# Reshaping a Nanobody Interface on a LuxR-Family Regulator

The target is a two-component transcriptional regulator of the LuxR family from Chitinophagaceae, and the binder is a nanobody. Residues in both are numbered sequentially along the chains shown.

Target sequence: MPDTRYIAIVDDHTMFRKGLAALVNLFPRYEVLFQASDGREMIERLKYQRLPDIILLDVTMPRMDGYEAAEWLRQHQPDIHVLALSTMESEIAIIKMIRHGAKGYILKDAEPEELKLAFDEVCSRGFFFNDLVTRKVMQSISQLVNENSPLHALVKLSQRELEFIRRACSEKSYQEIAKEMFVSERTVDGYREALFRKLNVSTRVGLVLYAVKHNLVVI

Starting nanobody sequence: QVQLQESGGGLVQAGDSLRLSCAASGRAFGIVIGGWFRQAPGKEREFVAASSVASSVEDSVKGRFTISRNNAKNTVYLQMNSLKPEDTAVYYCVALAEDDSDAETFLDGFDYWGQGTQVTVSS

Predicted structure:
């Protein structure tokens, strides 16, 4: 078939992933190239197979989540179109996936016709955002561009920075946090300095108060 | 860089219609999301309508306002029918375009705003 497009599916829910692959293989001009259960398996398969045109990428996965996987693809394989696939409608989830390079965001309960449309639109225009996603993005836009807004700061935090915040909301020393995160103390200093700048806080106490105020942790 | 130019504003009477246009120029290859915000005196900017694959409009103007686009001309339109005095505002166009040469991420392109066009609806 001319113009066959190849799809990879990265999702940790086995039954859903396999059912989705069967559905996609029914679409004319689309074929599932491979499946993976997480971002690390995705990366391994990309080393040894032809590159897909589109990756359907689950947001919540063990070991390497959808945000991390999308960022890796943005840096290493930018020509692959990433479509986020999620049960989550939250503004934060949508905005973070887009910031990490996703070209579309599809809810897992979408009809098959919407999934086919998403493939067609991404291949032809380079993006797909349905009415719900478009509304959430546009309704949040003033917060996204306002450097003082909590949403602006929160969508710019990396997963590692978020992990550092959660661990810093404790009595642990920075040395203990570095050990738990498998990084150097210099790397932890980097997280701290970046977070102080991004969140406009000056101390660890300030960081903890910010995290509690904005529900980044539960105490 | 993307430059946006609004047109079509003006003074009208309640019940009249207006059509606003927003043309994108520069190195834009196409509008990904095009939309409109408005700001009445003393108020914050509020969302009016946006178009990507499908259109989306704010509930208070649903049924009166329609958004459309001409991708070949990189132009987004806002058709405003049955205008009311409370629709009086400066209307701003916003767009996300495909030109990624000047932006770090997809969302950084939302820095492209028009200068605004005044719509005034007299009673």
């Amino acid at each position: 078939m001319p113009d066959t497009r190849y799809i990879a599916i990265v999702d940790d829910h086995t039954m859903f992933r396999k059912g989705l692959a069967a559905l996609v293989n029914l679409f004319p001009r689309y074929e599932v190239l491979f499946q993976a259960s997480d971002g690390r398996e995705m990366i391994e398969r990309l080393k040894y197979q032809r590159l897909p045109d589109i990756i359907l990428l689950d947001v919540t996965m063990p070991r390497m989540d959808g945000y991390e996987a999308a960022e890796w693809l943005r840096q290493h394989q930018p020509d692959i179109h990433v479509l986020a696939l999620s049960t989550m409608e939250s503004e934060i989830a949508i905005i973070k996936m887009i910031r990490h390079g996703a070209k579309g965001y599809i809810l897992k309960d979408a009809e098959p016709e919407e999934l086919k449309l998403a493939f067609d639109e991404v291949c032809s225009r380079g993006f797909f955002f349905n009415d719900l996603v478009t509304r959430k993005v546009m309704q949040s836009i003033s917060q996204l561009v306002n450097e003082n807004s909590p949403l602006h700061a929160l969508v710019k935090l990396s997963q590692r920075e978020l992990e550092f915040i959660r661990r810093a909301c404790s009595e642990k020393s920075y040395q203990e946090i570095a050990k738990e995160m498998f990084v150097s103390e210099r790397t932890v200093d980097g997280y701290r300095e970046a977070l102080f700048r991004k969140l406009n806080v000056s101390t660890r106490v300030g960081l903890v108060l910010y995290a509690v105020k904005h529900n980044l942790v539960v105490i | 860089q993307v430059q946006l130019q609004e047109s079509g504003g003006g003074l009208v009477q309640a019940g009249d219609s207006l059509r606003l246009s927003c043309a994108a120029s520069g190195r834009a290859f196409g509008i990904v999301i095009g939309g409109w915000f408005r700001q009445a005196p003393g108020k914050e900017r509020e969302f009016v309508a946006a178009s990507s694959v499908a259109s989306s409009v704010e509930d208070s103007v649903k049924g009166r306002f329609t958004i459309s686009r001409n991708n070949a001309k990189n132009t987004v339109y806002l058709q405003m029918n049955s205008l009311k005095p409370e629709d009086t505002a400066v209307y701003y166009c916003v767009a996300l375009a495909e030109d990624d040469s000047d932006a770090e991420t997809f969302l950084d392109g939302f820095d492209y705003w028009g200068q605004g066009t005044q719509v005034t609806v007299s009673s």

Every structure and every effect on binding described here is inferred by computation, not observed in an experiment.

## The First Two Loops and Phe110

The first mutant carries three edits to the starting nanobody: Gly35 to Asn in CDR1, Val53 to Arg in CDR2 and Phe110 to Arg in CDR3. In the parent sequence, Gly35 only grazes the target's Met138. Val53 lies against target residues Glu121 and Phe128, while Phe110 packs against Val137, Met138 and Ile141. The triple mutant is predicted to destabilize the complex, so the parent sequence stands. The model places none of the new side chains reliably, so their contacts cannot be described. One plausible inference is that Arg110 brings a charge to a nonpolar patch that suited phenylalanine, though the three effects cannot be separated.

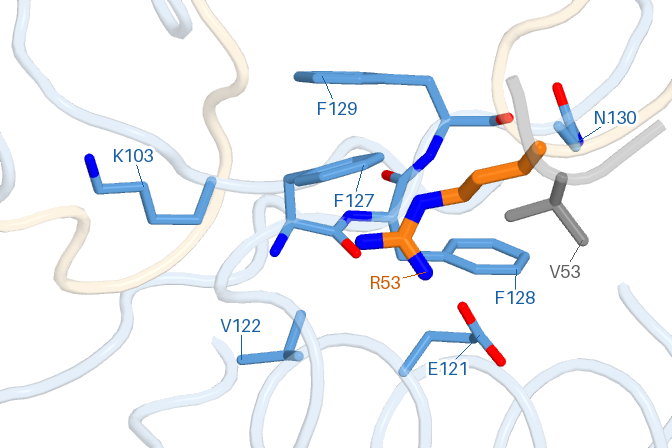
Binder edit Val53 to Arg, with the old side chain in gray, the new one in orange and target residues including Glu121, Phe127 and Phe128 in blue. Each close-up shows one of several predicted models, with close polar atoms joined by dashes; the discussion ignores those that don't recur across predictions.

The next mutant pairs Gly35 to Ser in CDR1 with Ala50 to Gly in CDR2. Both positions face the target's Met138: Gly35 touches it lightly, and the methyl group of Ala50 packs against it. This pair, too, is predicted to destabilize the complex, and neither edit is kept. The new contacts are again not reliably modelled. Losing the small nonpolar side chain at position 50 may contribute, but the serine arrives with it and its share is unknown.

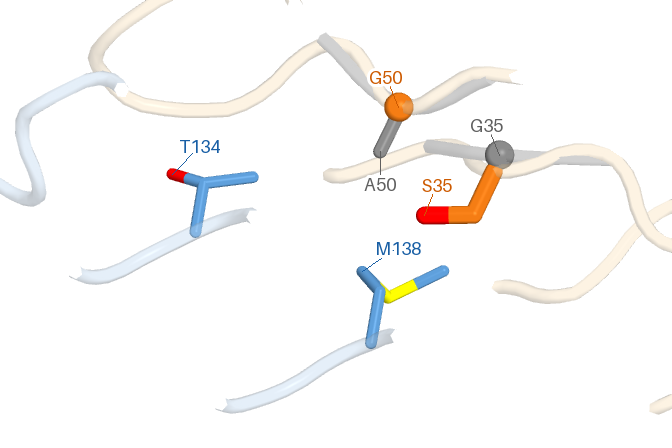
Binder edits Gly35 to Ser and Ala50 to Gly, near target residues Thr134 and Met138.

Another mutant of the same parent sequence combines Ile31 to Arg in CDR1 with Ser52 to Thr and Ser55 to Leu in CDR2. Ile31 brushes the target's Phe127, and Ser55 brushes Asp131. Ser52 does more, with its side chain hydrogen-bonded to the backbone of Phe129 and to Thr134. The prediction is that these edits destabilize the complex, and the parent sequence is unchanged. No dependable contacts emerge for the new residues. Arg31 may be poorly placed so near the target's Arg125, since like charges repel, but this remains a guess about one edit of three.

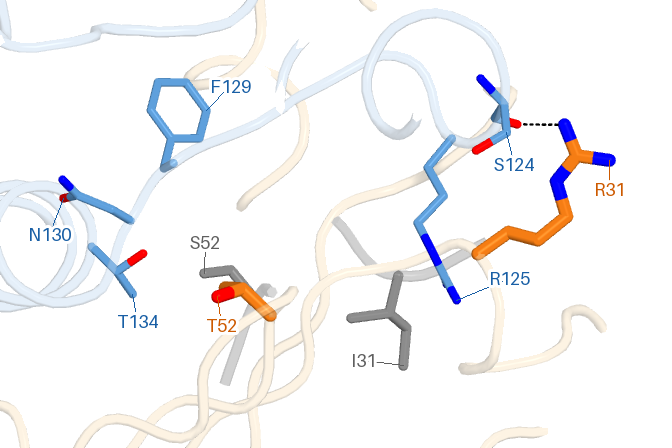
Binder edits Ile31 to Arg and Ser52 to Thr, near target residues Arg125, Phe129 and Thr134.

## CDR1 Against the Target's Phenylalanines

A single edit comes next, Val32 to Ala in CDR1. Val32 packs against Phe127 and Phe129 of the target. Shortening it is predicted to stabilize the complex by a large margin, and Ala32 joins the parent sequence. Ala32 itself keeps only Phe127, while the nanobody shifts on the target. In CDR2, Val53 moves from Phe128 to Arg125, Ala54 reaches Phe128, and Ser55 gains a hydrogen bond to Asp131; Ser56 loses its bond to Asp131, and Val57 its backbone bond to Arg135. The smaller side chain may allow this resettling, but the contacts do not account for so large an effect.

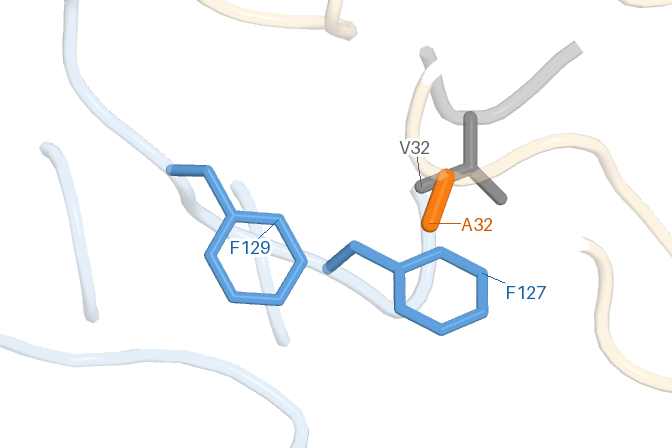
Binder edit Val32 to Ala, beside target residues Phe127 and Phe129.

The following mutant changes Asp59 to Asn in CDR2, and Leu96 to Val and Ala103 to Leu in CDR3. Asp59 barely meets the target's Arg135, Leu96 packs against Val137, and Ala103 skims Arg74. Together the edits are predicted to destabilize the complex, and none is retained. Leu103 does gain packing against Phe127 and Phe129, but Asn59 and Val96 hold no steady contact. The binder shifts again, and Glu98 loses its salt bridge to the target's Lys103. Phe106 picks up Ile141 but gives up Ile98 and Phe127. Perhaps the new leucine contacts cannot repay these losses; which edit is responsible is unresolved.

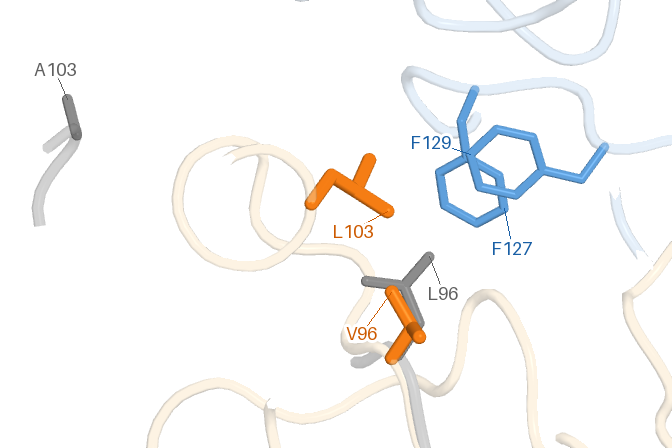
Binder edits Ala103 to Leu and Leu96 to Val, near target residues Phe127 and Phe129.

## The CDR2 Tip and the Middle of CDR3

Here the edits are Ser56 to Val in CDR2, and Glu98 to Leu and Glu104 to Asp in CDR3. In the current parent sequence, Ser56 has only slight contact with the target's Asp131. Glu98 forms a salt bridge with Lys103 and packs against Phe127, and Glu104 lies loosely near Arg74. The triple mutant is predicted to stabilize the complex, and all three edits carry forward. Val56 now packs against Asp131, Thr134 and Arg135; Leu98 covers Ile98, Lys103, Phe127 and Phe129; Asp104 forms a salt bridge with Arg99. Leucine's nonpolar character likely suits the isoleucine and phenylalanines around it, even at the cost of the old salt bridge, but the gain belongs to the group.

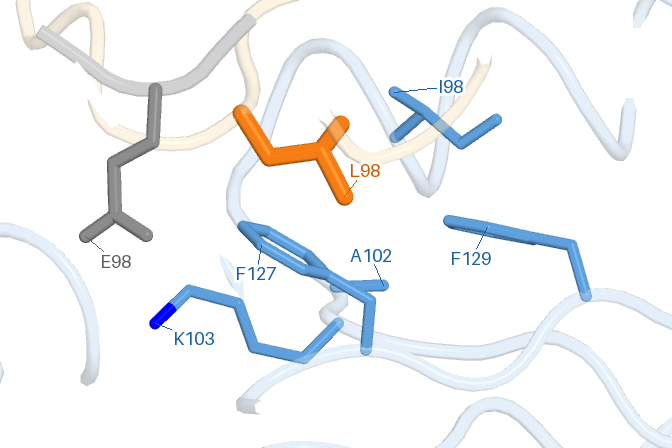
Binder edit Glu98 to Leu, among target residues Ile98, Lys103, Phe127 and Phe129.

Position 98 changes again in the next mutant, Leu98 to Arg, accompanied by Phe110 to Val. Leu98 has the packing just described, whereas Phe110 has had no steady target contact since the binder shifted. The double mutant is predicted to leave the stability of the complex about unchanged, and the parent sequence is retained. Arg98 holds on to Phe127 alone, Val110 touches nothing steadily, and the binder's Phe106 loses Ile98. Fewer contacts would suggest a weaker complex, so the contacts do not explain this even result.

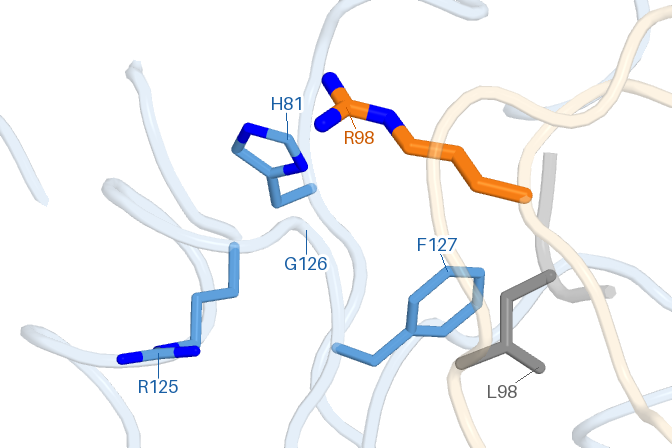
Binder edit Leu98 to Arg, near target residues His81, Arg125 and Phe127.

The next mutant joins Ala54 to Gly in CDR2 with Asp100 to Tyr in CDR3. Ala54 packs against the target's Asp131; Asp100 makes no steady contact. The pair is predicted to stabilize the complex, and Gly54 and Tyr100 enter the parent sequence. Gly54 merely grazes Asp131, but Tyr100 packs against Arg74, Ile98 and Arg99, and its side chain hydrogen-bonds to the backbone of Ile98. Some neighboring contacts disappear, including those of Val53 with Glu121 and Phe106 with Ile98. Tyrosine's ring and hydroxyl, which can pack and hydrogen-bond at once, offer a likely reason, although the glycine's part is not isolated.

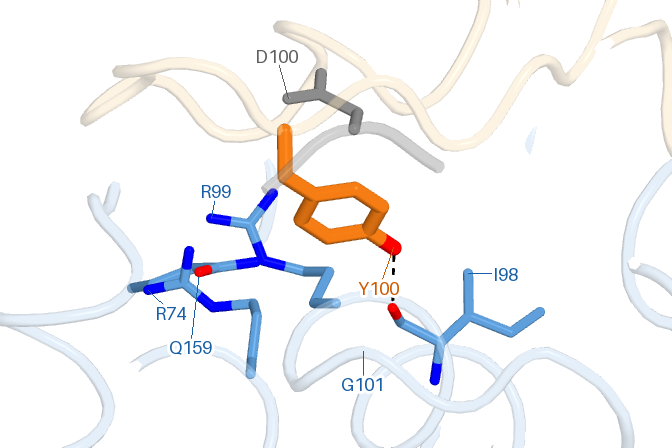
Binder edit Asp100 to Tyr, near target residues Arg74, Ile98, Arg99 and Gly101.

## Beside Asp131 and Arg125

Ser55 to Thr in CDR2 is tested alone. Ser55 lies at the edge of the target's Asp131 and touches it only lightly. The edit is predicted to make no real difference to the stability of the complex, and serine stays. Thr55 has the same light contact, while neighboring Val53 regains Glu121. Serine and threonine are both small and carry a hydroxyl, which probably makes them interchangeable here.

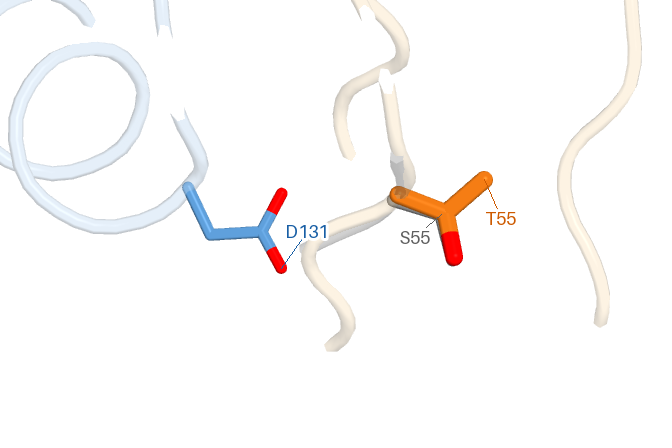
Binder edit Ser55 to Thr, beside the target's Asp131.

A further mutant puts Arg in place of Ile33 in CDR1 and Gln in place of Ser55 in CDR2. Ile33 packs against Phe129, Thr134 and Val137 of the target, and Ser55 again just touches Asp131. This mutant is predicted to destabilize the complex severely, and both edits are dropped. Arg33 ends up close to the target's Arg125, a like charge, and packs only against Phe127. Ser52 and Gly54 gain hydrogen bonds to Asp131, while Ala32 loses both phenylalanines. The likeliest reason is the exchange of a nonpolar side chain for a positive one near another positive charge, though Gln55 may add to the harm.

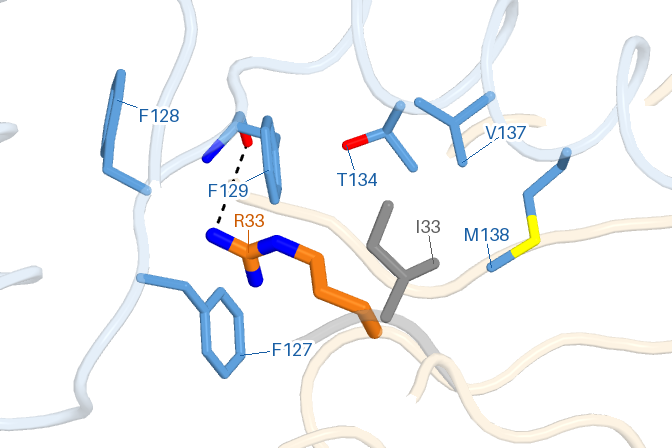
Binder edit Ile33 to Arg, among target residues Phe127, Phe129, Thr134 and Val137.

## The Later Part of CDR3

Two CDR3 edits follow: Leu107 to Phe and Asp111 to Val. Leu107 packs against the target's Leu144, and Asp111 lies at the margin of Ile141. The double mutant is predicted to stabilize the complex, so Phe107 and Val111 are carried forward. Phe107 now spans Ile95, Ile98, Ile141, Leu144 and Val155, and Val111 packs against Ile141. Elsewhere, the backbone of Ile31 hydrogen-bonds to Arg125, and the Tyr100 side chain adds a hydrogen bond to the backbone of Ala102. Larger or less polar side chains probably suit this greasy part of the target, but the two edits are not separated.

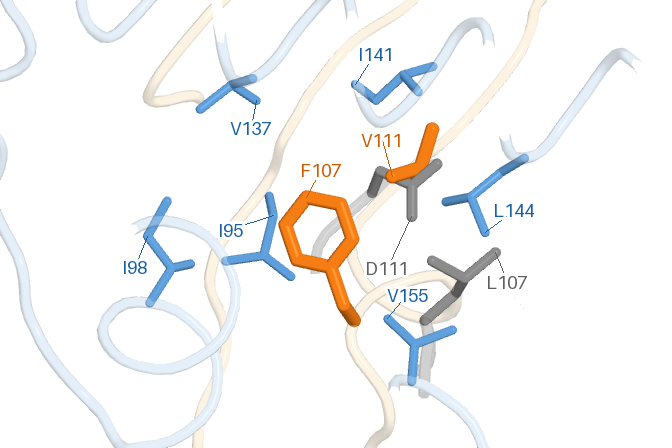
Binder edits Leu107 to Phe and Asp111 to Val, near target residues Ile95, Ile98, Ile141, Leu144 and Val155.

The next mutant makes CDR3 more polar: Leu98 to Gln, Ala103 to Asp and Phe106 to Gln. Leu98 packs against Ile98, Phe127 and Phe129 of the target, and Ala103 brushes Arg74 and Gln159. Phe106 now covers Arg99, Lys156, Leu157 and Ser158. These edits are predicted to destabilize the complex, and the parent sequence keeps its original residues. Gln98 is well occupied, its side chain hydrogen-bonding to Lys103 and to the backbone of Ile98 and Ala102, yet Asp103 and Gln106 make no steady contact. The lost packing of Phe106 may outweigh the new hydrogen bonds, but the edits cannot be judged singly.

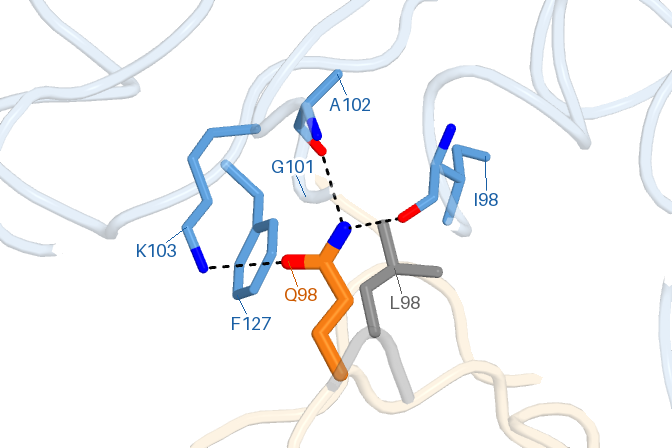
Binder edit Leu98 to Gln, near target residues Ile98, Gly101, Ala102 and Lys103.

## Position 100 and Its Neighbors

Three CDR3 edits come together here: Leu96 to Ile, Tyr100 to Arg and Ala103 to Tyr. Leu96 barely reaches the target's Val137, and Ala103 only skims Arg74 and Gln159. Tyr100 packs against Arg74, Ile98, Gly101 and Lys103; its backbone hydrogen-bonds to Arg74, and its side chain to the backbone of Ile98 and Ala102. The mutant is predicted to destabilize the complex, and none of the edits is adopted. Ile96 packs against Val137 and Ile141, and Tyr103 against Arg74, but Arg100 is left with Pro78 alone. Repulsion from the nearby Arg74, Arg99 and Lys103 is a reasonable inference.

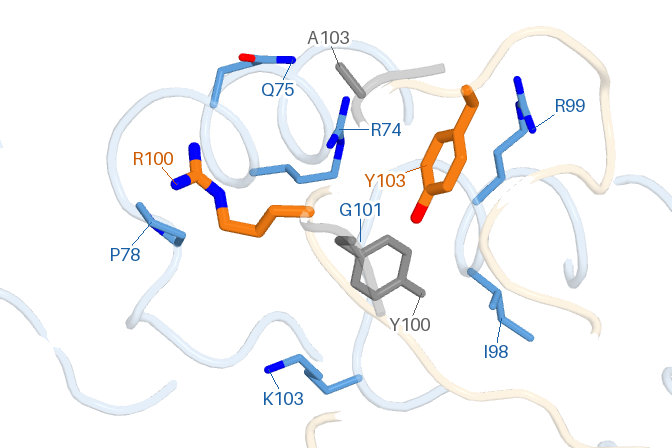
Binder edits Tyr100 to Arg and Ala103 to Tyr, near target residues Arg74, Pro78, Ile98 and Lys103.

Tyr100 to Lys is then made on its own, replacing the same network of packing and hydrogen bonds. This edit is predicted to destabilize the complex, and Tyr100 remains. Lys100 finds no steady contact with the target. Ile31 also loses its backbone hydrogen bond to Arg125, and Phe106 its packing on Leu157 and Ser158. Lysine lacks an aromatic ring and adds positive charge to an already positive neighborhood, which probably explains the loss.

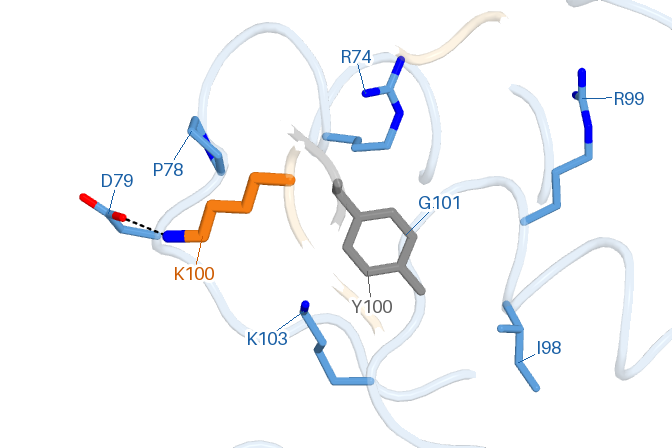
Binder edit Tyr100 to Lys, near target residues Arg74, Ile98, Arg99 and Lys103.

The last mutant combines Leu96 to Ile, Tyr100 to Phe and Thr105 to Ser. The roles of Leu96 and Tyr100 are as before, and Thr105 barely touches the target's Arg99. The combination is predicted to destabilize the complex, leaving the parent sequence as it was. Ile96 packs against Val137, Met138 and Ile141, and Ser105 matches Thr105. Phe100 still packs against Arg74, Arg99 and Gly101, but every hydrogen bond at this position is gone, and Phe106 loses Lys156, Leu157 and Ser158. Phenylalanine has no hydroxyl to hydrogen-bond with, a likely part of the reason.

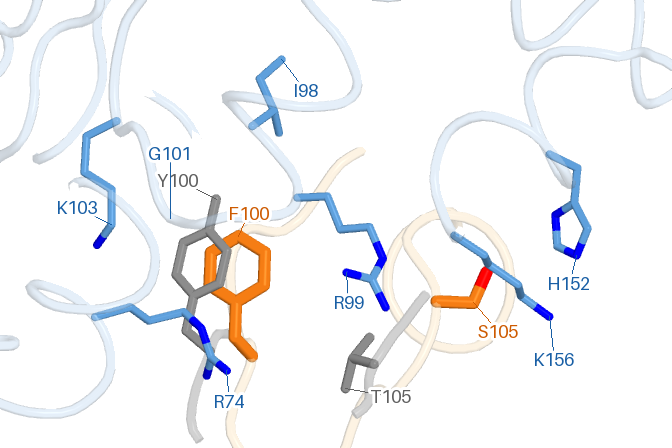
Binder edits Tyr100 to Phe and Thr105 to Ser, near target residues Arg74, Ile98, Arg99, Gly101 and Lys103.

## The Final Sequence

The best design overall is the mutant that introduced Phe107 and Val111. It also carries Ala32, Gly54, Val56, Leu98, Tyr100 and Asp104, and it is predicted to be far more stable in complex with the target than the starting nanobody.

Final nanobody sequence: QVQLQESGGGLVQAGDSLRLSCAASGRAFGIAIGGWFRQAPGKEREFVAASSVGSVVEDSVKGRFTISRNNAKNTVYLQMNSLKPEDTAVYYCVALALDYSDADTFFDGFVYWGQGTQVTVSS

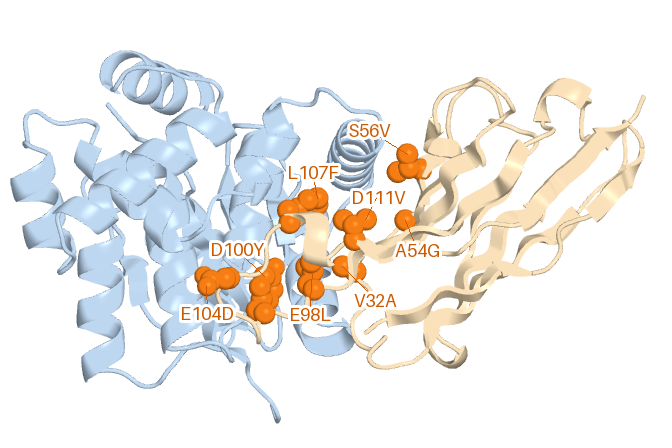
The whole final complex, with the target in pale blue, the binder in pale orange and the side chains that differ from the start as orange spheres.

## What This Target Wants from a Binder

The predictions favor a largely nonpolar CDR3 with a few well-placed polar groups. Position 100 has the clearest case: lysine alone is unfavorable there, and arginine and phenylalanine appear only in unfavorable combinations. Tyrosine, which offers both a ring and a hydroxyl, is the choice to keep beside Arg74, Ile98 and Lys103. Phenylalanine at 107 and valine at 111 suit the patch around Ile141 and Leu144, though they were tested only as a pair. Phe106 appears worth keeping against Lys156 and Leu157, with the caution that its replacement by glutamine came with two other edits. Leucine fits position 98, but arginine there, alongside a change at 110, is predicted to do about as well.

In CDR1, the predictions favor a small alanine at 32 and a nonpolar isoleucine at 33, facing Phe129 and Val137. In CDR2, serine or threonine serves at 55 beside Asp131, and valine at 56 belongs to a favorable group of edits.

The main thing to avoid is added positive charge near the target's Arg74, Arg99, Lys103 and Arg125. Lysine at 100 is the cleanest example, arginine at 33 comes with a second edit, and the even result for arginine at 98 shows that the rule has exceptions. New contacts are also a poor guide by themselves: several mutants gain packing or hydrogen bonds and are still predicted to destabilize the complex.